Fitting a nanobody to a CRISPR-associated protein

How does a binder grip a surface that offers few charges to pair with? This site on a CRISPR-associated protein from Bacillota combines a proline-rich loop with a largely nonpolar helix face, so it presents greasy side chains alongside backbone groups that need hydrogen bond partners. Every structure and binding outcome here is computed rather than measured.

The target: MERCFLNHTNHPSDRWGKEQMRAASSYGVVEDLPFPAVLPGWTTEQVDALAAAYAARILDREPAAVLCQGESCYVFSLVTRLKAAGIPVLAACSERRVREREDEAGNIIRESQFCFVQFRGY

The starting nanobody: QVQLQESGGGLVQAGGSLRLSCAASGRTDDIYRMGWFRQAPGKEREFVAAVVVVIGLTYNADSVKGRFTISRDNAKNTVSLQMNSLKPEDTAVYYCAADLSGSADEEEWDYWGQGTQVTVSS

This is the structural model for those sequences.
Amino acid sequence: MERCFLNHTNHPSDRWGKEQMRAASSYGVVEDLPFPAVLPGWTTEQVDALAAAYAARILDREPAAVLCQGESCYVFSLVTRLKAAGIPVLAACSERRVREREDEAGNIIRESQFCFVQFRGY
Amino acid sequence: QVQLQESGGGLVQAGGSLRLSCAASGRTDDIYRMGWFRQAPGKEREFVAAVVVVIGLTYNADSVKGRFTISRDNAKNTVSLQMNSLKPEDTAVYYCAADLSGSADEEEWDYWGQGTQVTVSS
Repeated sequence: MERCFLNHTNHPSDRWGKEQMRAASSYGVVEDLPFPAVLPGWTTEQVDALAAAYAARILDREPAAVLCQGESCYVFSLVTRLKAAGIPVLAACSERRVREREDEAGNIIRESQFCFVQFRGY
Repeated sequence: QVQLQESGGGLVQAGGSLRLSCAASGRTDDIYRMGWFRQAPGKEREFVAAVVVVIGLTYNADSVKGRFTISRDNAKNTVSLQMNSLKPEDTAVYYCAADLSGSADEEEWDYWGQGTQVTVSS
């Protein structure tokens, strides 16, 4: 069975640029596992239980690597568990680039765009 | 590709009880949370209660705490809302909803039922 690159973020892989897709595909077939909602009112114990449940599901998949970014307490708990089990866990590193475009009225619009640079290990 | 069907609505006197049920069918494997929303005439749809499927965590809106209890039957992919101590202000169309992505705000869950009317008379 071919191992996957597991995208555990709020950014679906069908929206990634070519460079990010190439980098992820070097690990394996890209699969999405959507990042869960972690509500601010939940306790530390509840967030940890959620991370433990997702860690078990991810480990059963035996991914080649996991991209994980999102709510800090959940991410810390999940990454700690996955790394302890020997799974590479990564973050996407991006840089802000400003681009200009013209709207329908002819105004120049300056917009921020985050461009992928690399995956970095936790 | 998930269908949700509510049942159990009706007319009840203040102080009474009602139990709503919601059956999920189709591709249900990836549901992160299921829950209930309600909308009274002339008001915005509001969150009522939800369960996070993988860990069984339930949570409620403050307005129904202590009166409404959400529960899930894993074997049947059903969610129930036990509504006790009903008040006239609980009158609304109640919608079952399911969320796959987990990161959407409360108003952007992925799948919605058609709704069931609950009317609480004084």

Numbering is sequential along each chain, not by an antibody scheme. Initially, binder Y32 in CDR1 lies against target P36, A37 and Y54. In CDR2, binder V54 and I55 meet the helix, while V52, L57 and Y59 gather around target W42. In CDR3, binder G102 makes a backbone hydrogen bond with target A37. Each variant is built on the best design so far, called the parent, and all mutations are in the binder.

What does S103I in CDR3 do to affinity for the target?

Result: It sharply reduces predicted affinity. Serine only grazes target N10, F35 and A37, yet with isoleucine the binder cannot be placed reliably. A bulky side chain may not fit here.

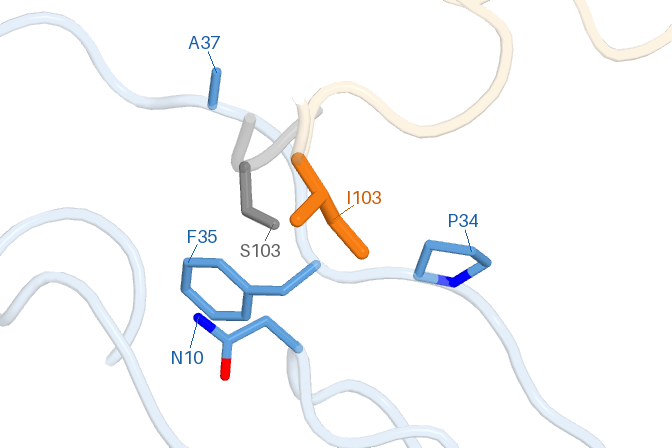
S103I near target N10, P34, F35 and A37, with the old side chain gray, the new one orange and target residues blue. Throughout, dashed lines are the polar contacts of just the one model drawn; only those that persist from model to model count as bonds in the text.

Does the CDR3 variant with G102M, S103Y and E106D retain, exceed or fall short of the parent's binding?

Result: It falls short in the prediction. In the parent, G102 bonds to target A37, S103 lies beside it and E106 brushes target L39. The variant has no dependable binding mode. Crowding is plausible, but no single mutation can be blamed.

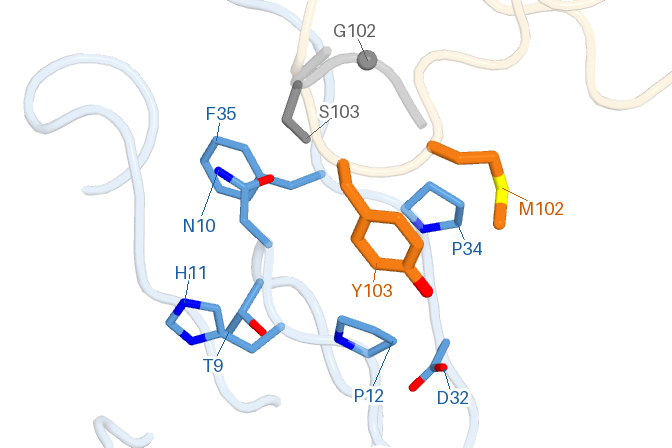
S103Y and G102M near target N10, P12, D32, P34 and F35.

Do S101G, A104G and E106L in CDR3 together weaken or strengthen the association?

Result: They strengthen the modelled association, and this variant becomes the parent. Position 101 still skims target P34 and F35 but leaves P36, G104 lightly meets target A37, and position 106 loses its touch on target L39. The backbone of binder G102 now pairs with target F35. The glycines may let the loop settle differently, though the credit belongs to the set.

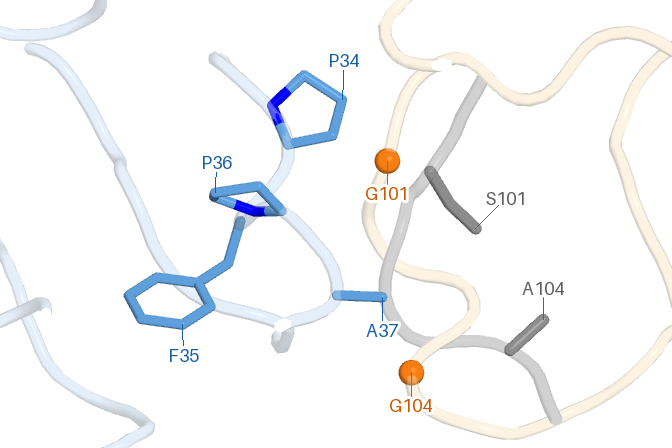
S101G and A104G near target P34, F35, P36 and A37.

What does G102F do to affinity?

Result: It greatly reduces predicted affinity. Phenylalanine rests against target P12, D32 and P34, but the backbone hydrogen bond to target F35 disappears. Glycine probably allows a close approach of the two backbones that the new packing cannot replace.

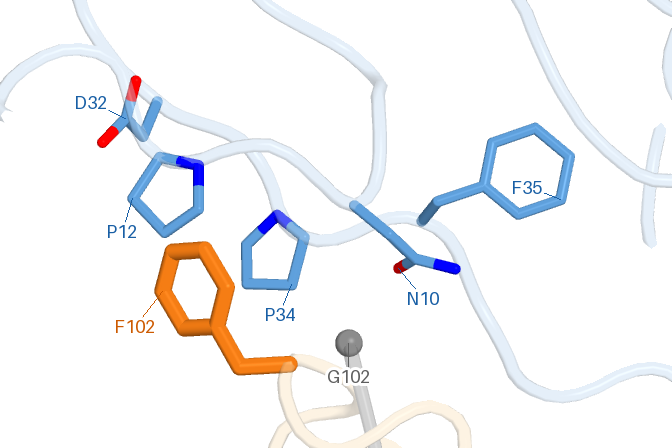
G102F near target N10, P12, D32, P34 and F35.

Does V54I in CDR2 retain, exceed or fall short of the parent's binding?

Result: Its computed binding exceeds the parent's, and it is carried forward. Valine contacts target A53, while the longer isoleucine also reaches target Y54. That added nonpolar contact may help, although binder Y32 gives up its packing with target L50, and binder I55 with target A49.

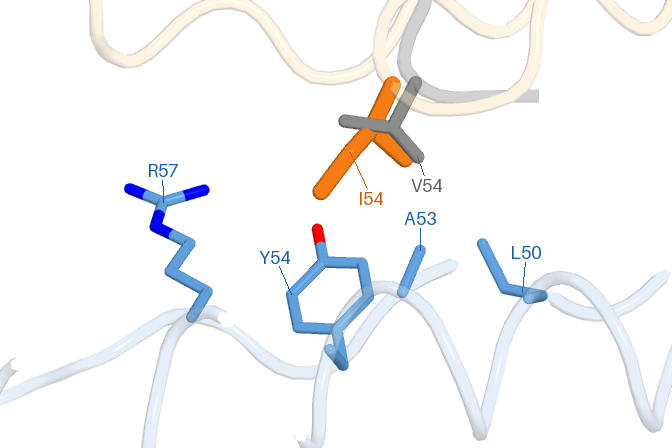
V54I near target L50, A53, Y54 and R57.

Does R33P in CDR1 weaken or strengthen the association?

Result: It severely weakens the predicted association. Arginine makes only glancing contact with target A37 and L39, but proline leaves no credible complex. Proline restricts the backbone and removes its amide hydrogen, which could disturb neighboring binder Y32, or the loss of arginine itself may matter.

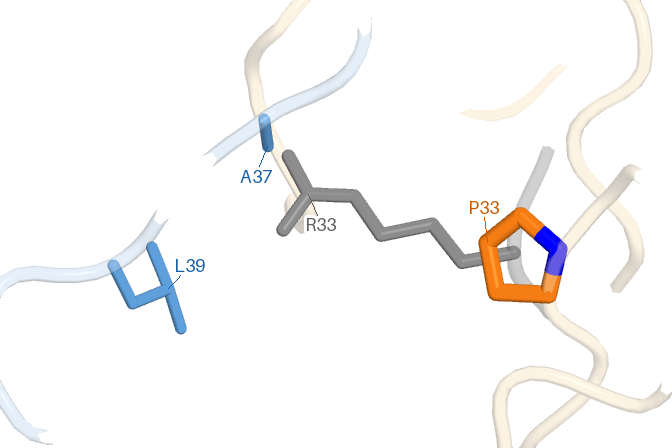
R33P near target A37 and L39.

What does I54S do to affinity?

Result: It leaves predicted affinity about the same, and the parent keeps I54. Serine exchanges packing on target A53 and Y54 for faint contact with L50 and A53. Meanwhile, binder Y32 regains target L50 and binder I55 regains target A49, so the neighbors appear to compensate.

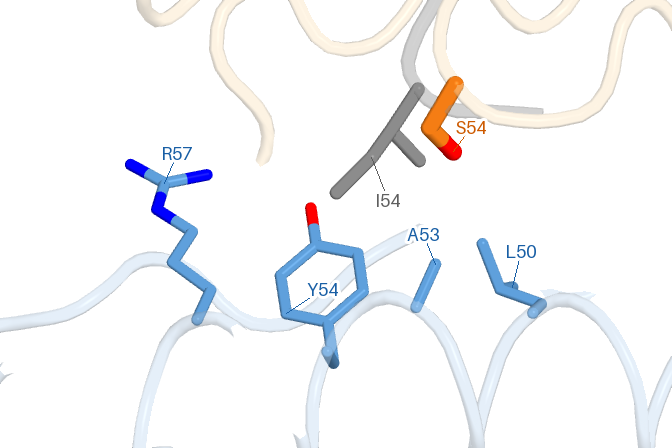
I54S near target L50, A53, Y54 and R57.

Does Y59L in CDR2 match, exceed or fall short of the parent's binding?

Result: It falls far short in the prediction. Tyrosine sits against target L39 and W42, which leucine scarcely reaches. Being nonpolar seems insufficient here without the length and broad face of the ring.

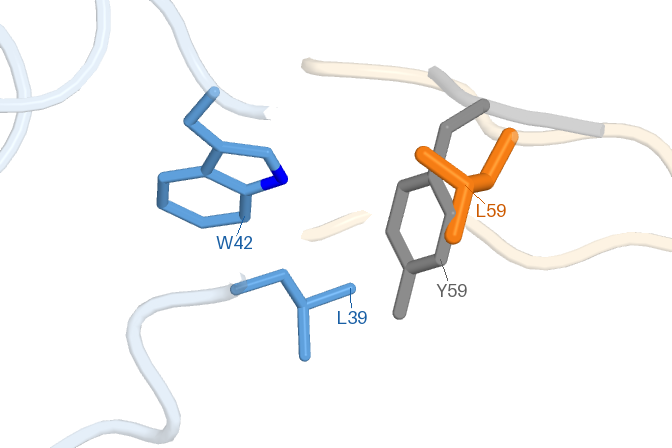
Y59L near target L39 and W42.

Does Y32N weaken or strengthen the association?

Result: It weakens the modelled association. Asparagine keeps the contact with target P36 but loses tyrosine's packing against target A37 and Y54, along with the hydrogen bond to the A37 backbone. Binder R33 settles onto target A37, apparently too little to replace a ring that bridges loop and helix.

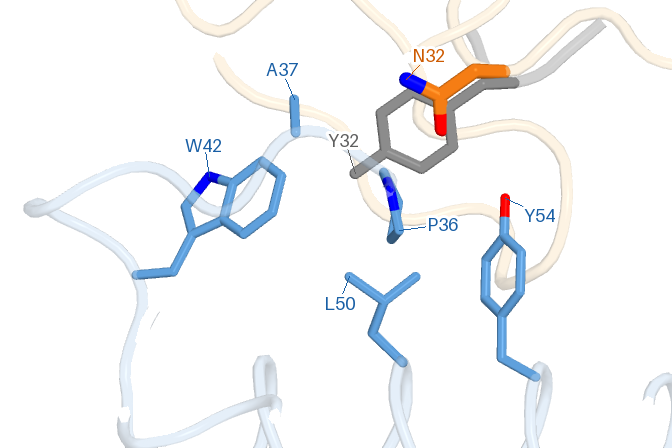
Y32N near target P36, A37, W42, L50 and Y54.

What does L100N in CDR3 do to affinity?

Result: It leaves expected affinity essentially alone, so L100 stays. Both side chains merely brush target P34, which suggests that this position is too peripheral for polarity to matter much.

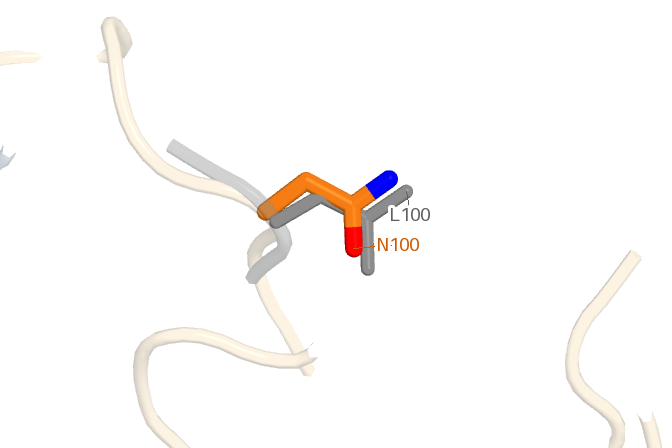
L100N, with no target residue close enough to be drawn.

Does the variant with Y32F, L57A and Y59G retain, exceed or fall short of the parent's binding?

Result: Its predicted binding falls far short. No trustworthy complex emerges. Phenylalanine lacks the hydroxyl with which Y32 can bond to target A37, alanine shortens a side chain lying on target W42 and Q46, and glycine removes the ring covering target L39 and W42. Their separate costs cannot be untangled here.

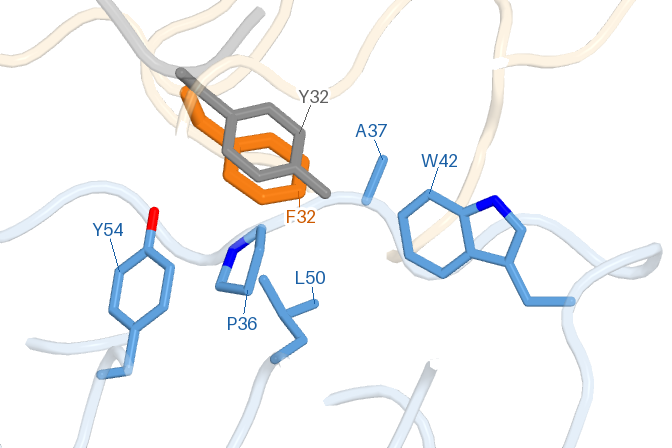
Y32F near target P36, A37, W42, L50 and Y54.

Does R33W weaken or strengthen the association?

Result: It greatly weakens the computed association. Arginine's light touch on target A37 and L39 gives way to an uncertain placement of the whole binder. Tryptophan has an ordinary backbone, so proline's rigidity cannot be the whole explanation for this position's sensitivity.

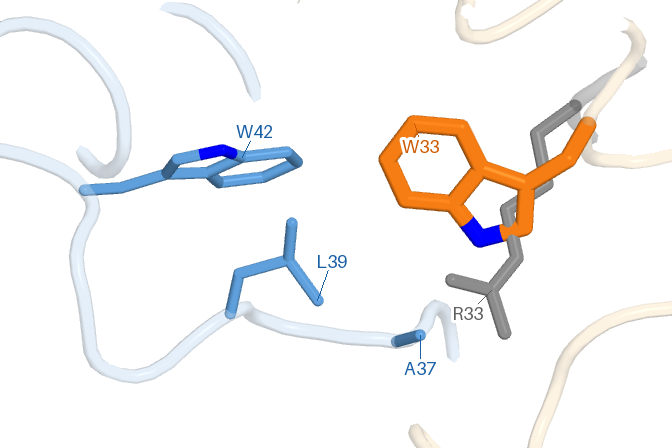
R33W near target A37, L39 and W42.

What does R33E do to affinity?

Result: It reduces predicted affinity steeply. Glutamate is polar and flexible but reverses the charge, and no reliable complex forms. Arginine shows no salt bridge to the target, and its slight contacts with A37 and L39 do not explain the loss. It may support the binder's own loops.

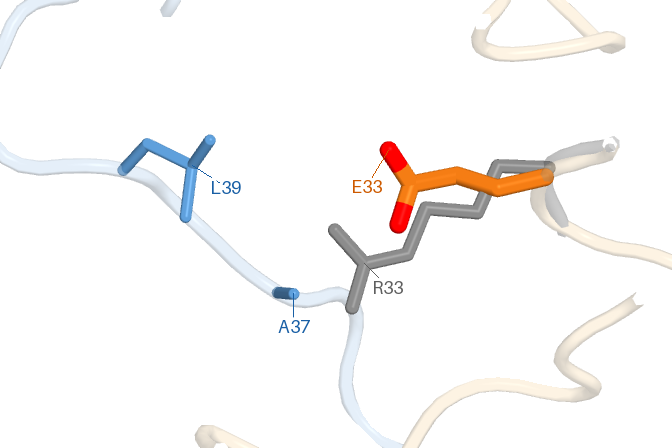
R33E near target A37 and L39.

Does L57Q in CDR2 retain, exceed or fall short of the parent's binding?

Result: Its modelled binding falls far short. Leucine nestles against target W42 and Q46, whereas the glutamine variant finds no convincing fit. The two are similar in size, so the likely cost is putting a polar amide where a hydrocarbon covers tryptophan.

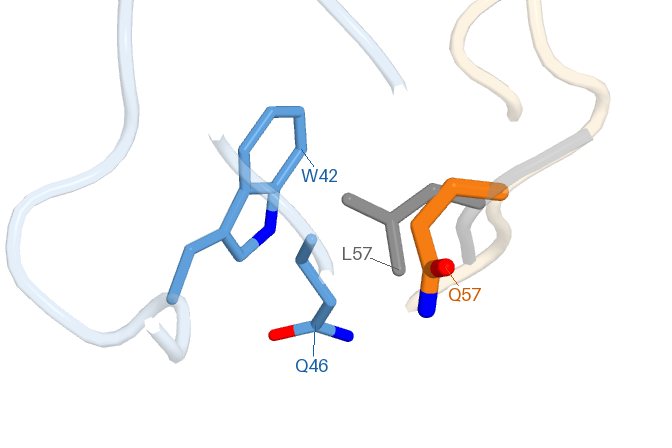
L57Q near target W42 and Q46.

Does I54P weaken or strengthen the association?

Result: It weakens the predicted association. Proline loses target Y54 and only skims target A53, while binder Y32 and I55 recover target L50 and A49. Serine makes a similar trade without penalty, which points to proline's backbone constraints as a possible cause.

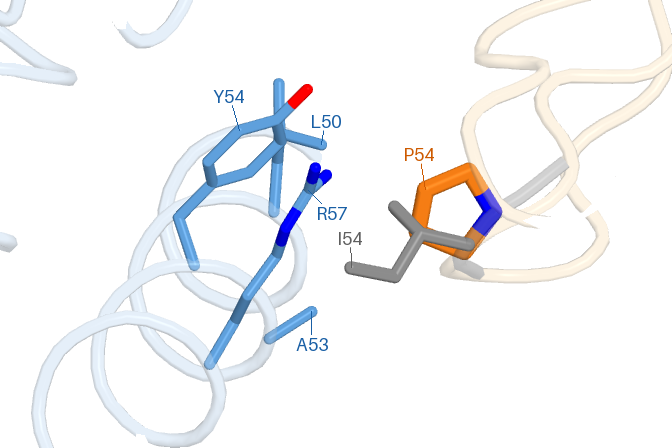
I54P near target L50, A53, Y54 and R57.

What does Y32W do to affinity?

Result: It drastically reduces computed affinity. Tyrosine fits against target P36, A37 and Y54 and bonds to the A37 backbone, but with tryptophan the binder's position is unresolved. The larger ring probably cannot reproduce that geometry.

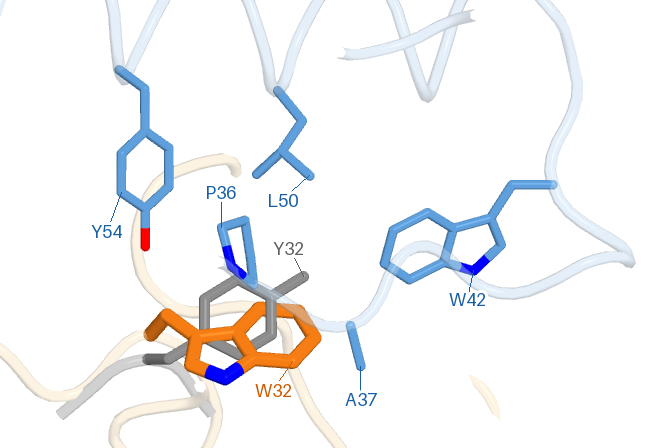
Y32W near target P36, A37, W42, L50 and Y54.

Does D110S in CDR3 retain, exceed or fall short of the parent's binding?

Result: Its predicted binding exceeds the parent's, and the mutation is kept. Neither aspartate nor serine makes lasting contact with the target, but binder L106 now rests on target A37. The effect seems indirect, perhaps a shift in CDR3 once the charge is gone.

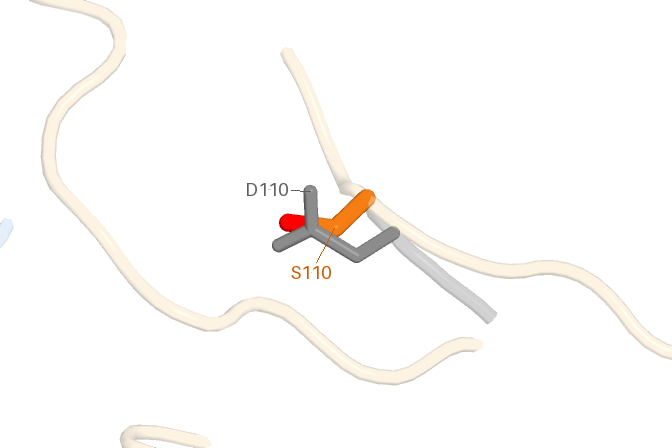
D110S, with no target residue close enough to be drawn.

The best design overall carries V54I, S101G, A104G, E106L and D110S. It is predicted to bind far better than the starting nanobody, with a confidently modelled interface.

Its sequence: QVQLQESGGGLVQAGGSLRLSCAASGRTDDIYRMGWFRQAPGKEREFVAAVVVIIGLTYNADSVKGRFTISRDNAKNTVSLQMNSLKPEDTAVYYCAADLGGSGDLEEWSYWGQGTQVTVSS

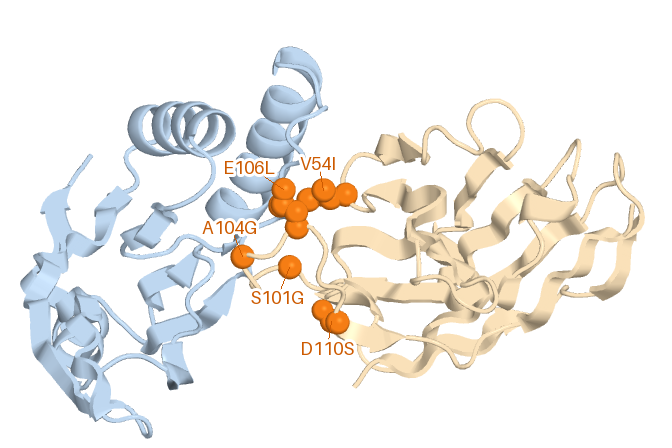
The whole final complex, with the target pale blue, the binder pale orange and side chains that differ from the start as orange spheres.

What, then, does this target want from a binder? The predictions favor tyrosine at binder position 32, spanning target P36, A37 and Y54 and bonding to the A37 backbone. They favor a nonpolar cover for target W42, made of binder V52, L57 and the aromatic Y59, with binder I55 on target L50. Binder position 54 is more forgiving, with isoleucine and serine faring alike, and position 100 accepts leucine or asparagine.

In CDR3, the predictions favor small residues beside the target loop, where the backbones of binder G102 and G104 bond to target F35 and N10, respectively. In the best design, binder L106 covers target A37 and L39, and serine is preferred to aspartate at 110. The changes to avoid in the binder are bulk at 102 or 103, proline at 54, a polar side chain at 57, loss of the ring at 59, and asparagine or tryptophan at 32. The predictions also favor keeping R33, however little it appears to touch the target.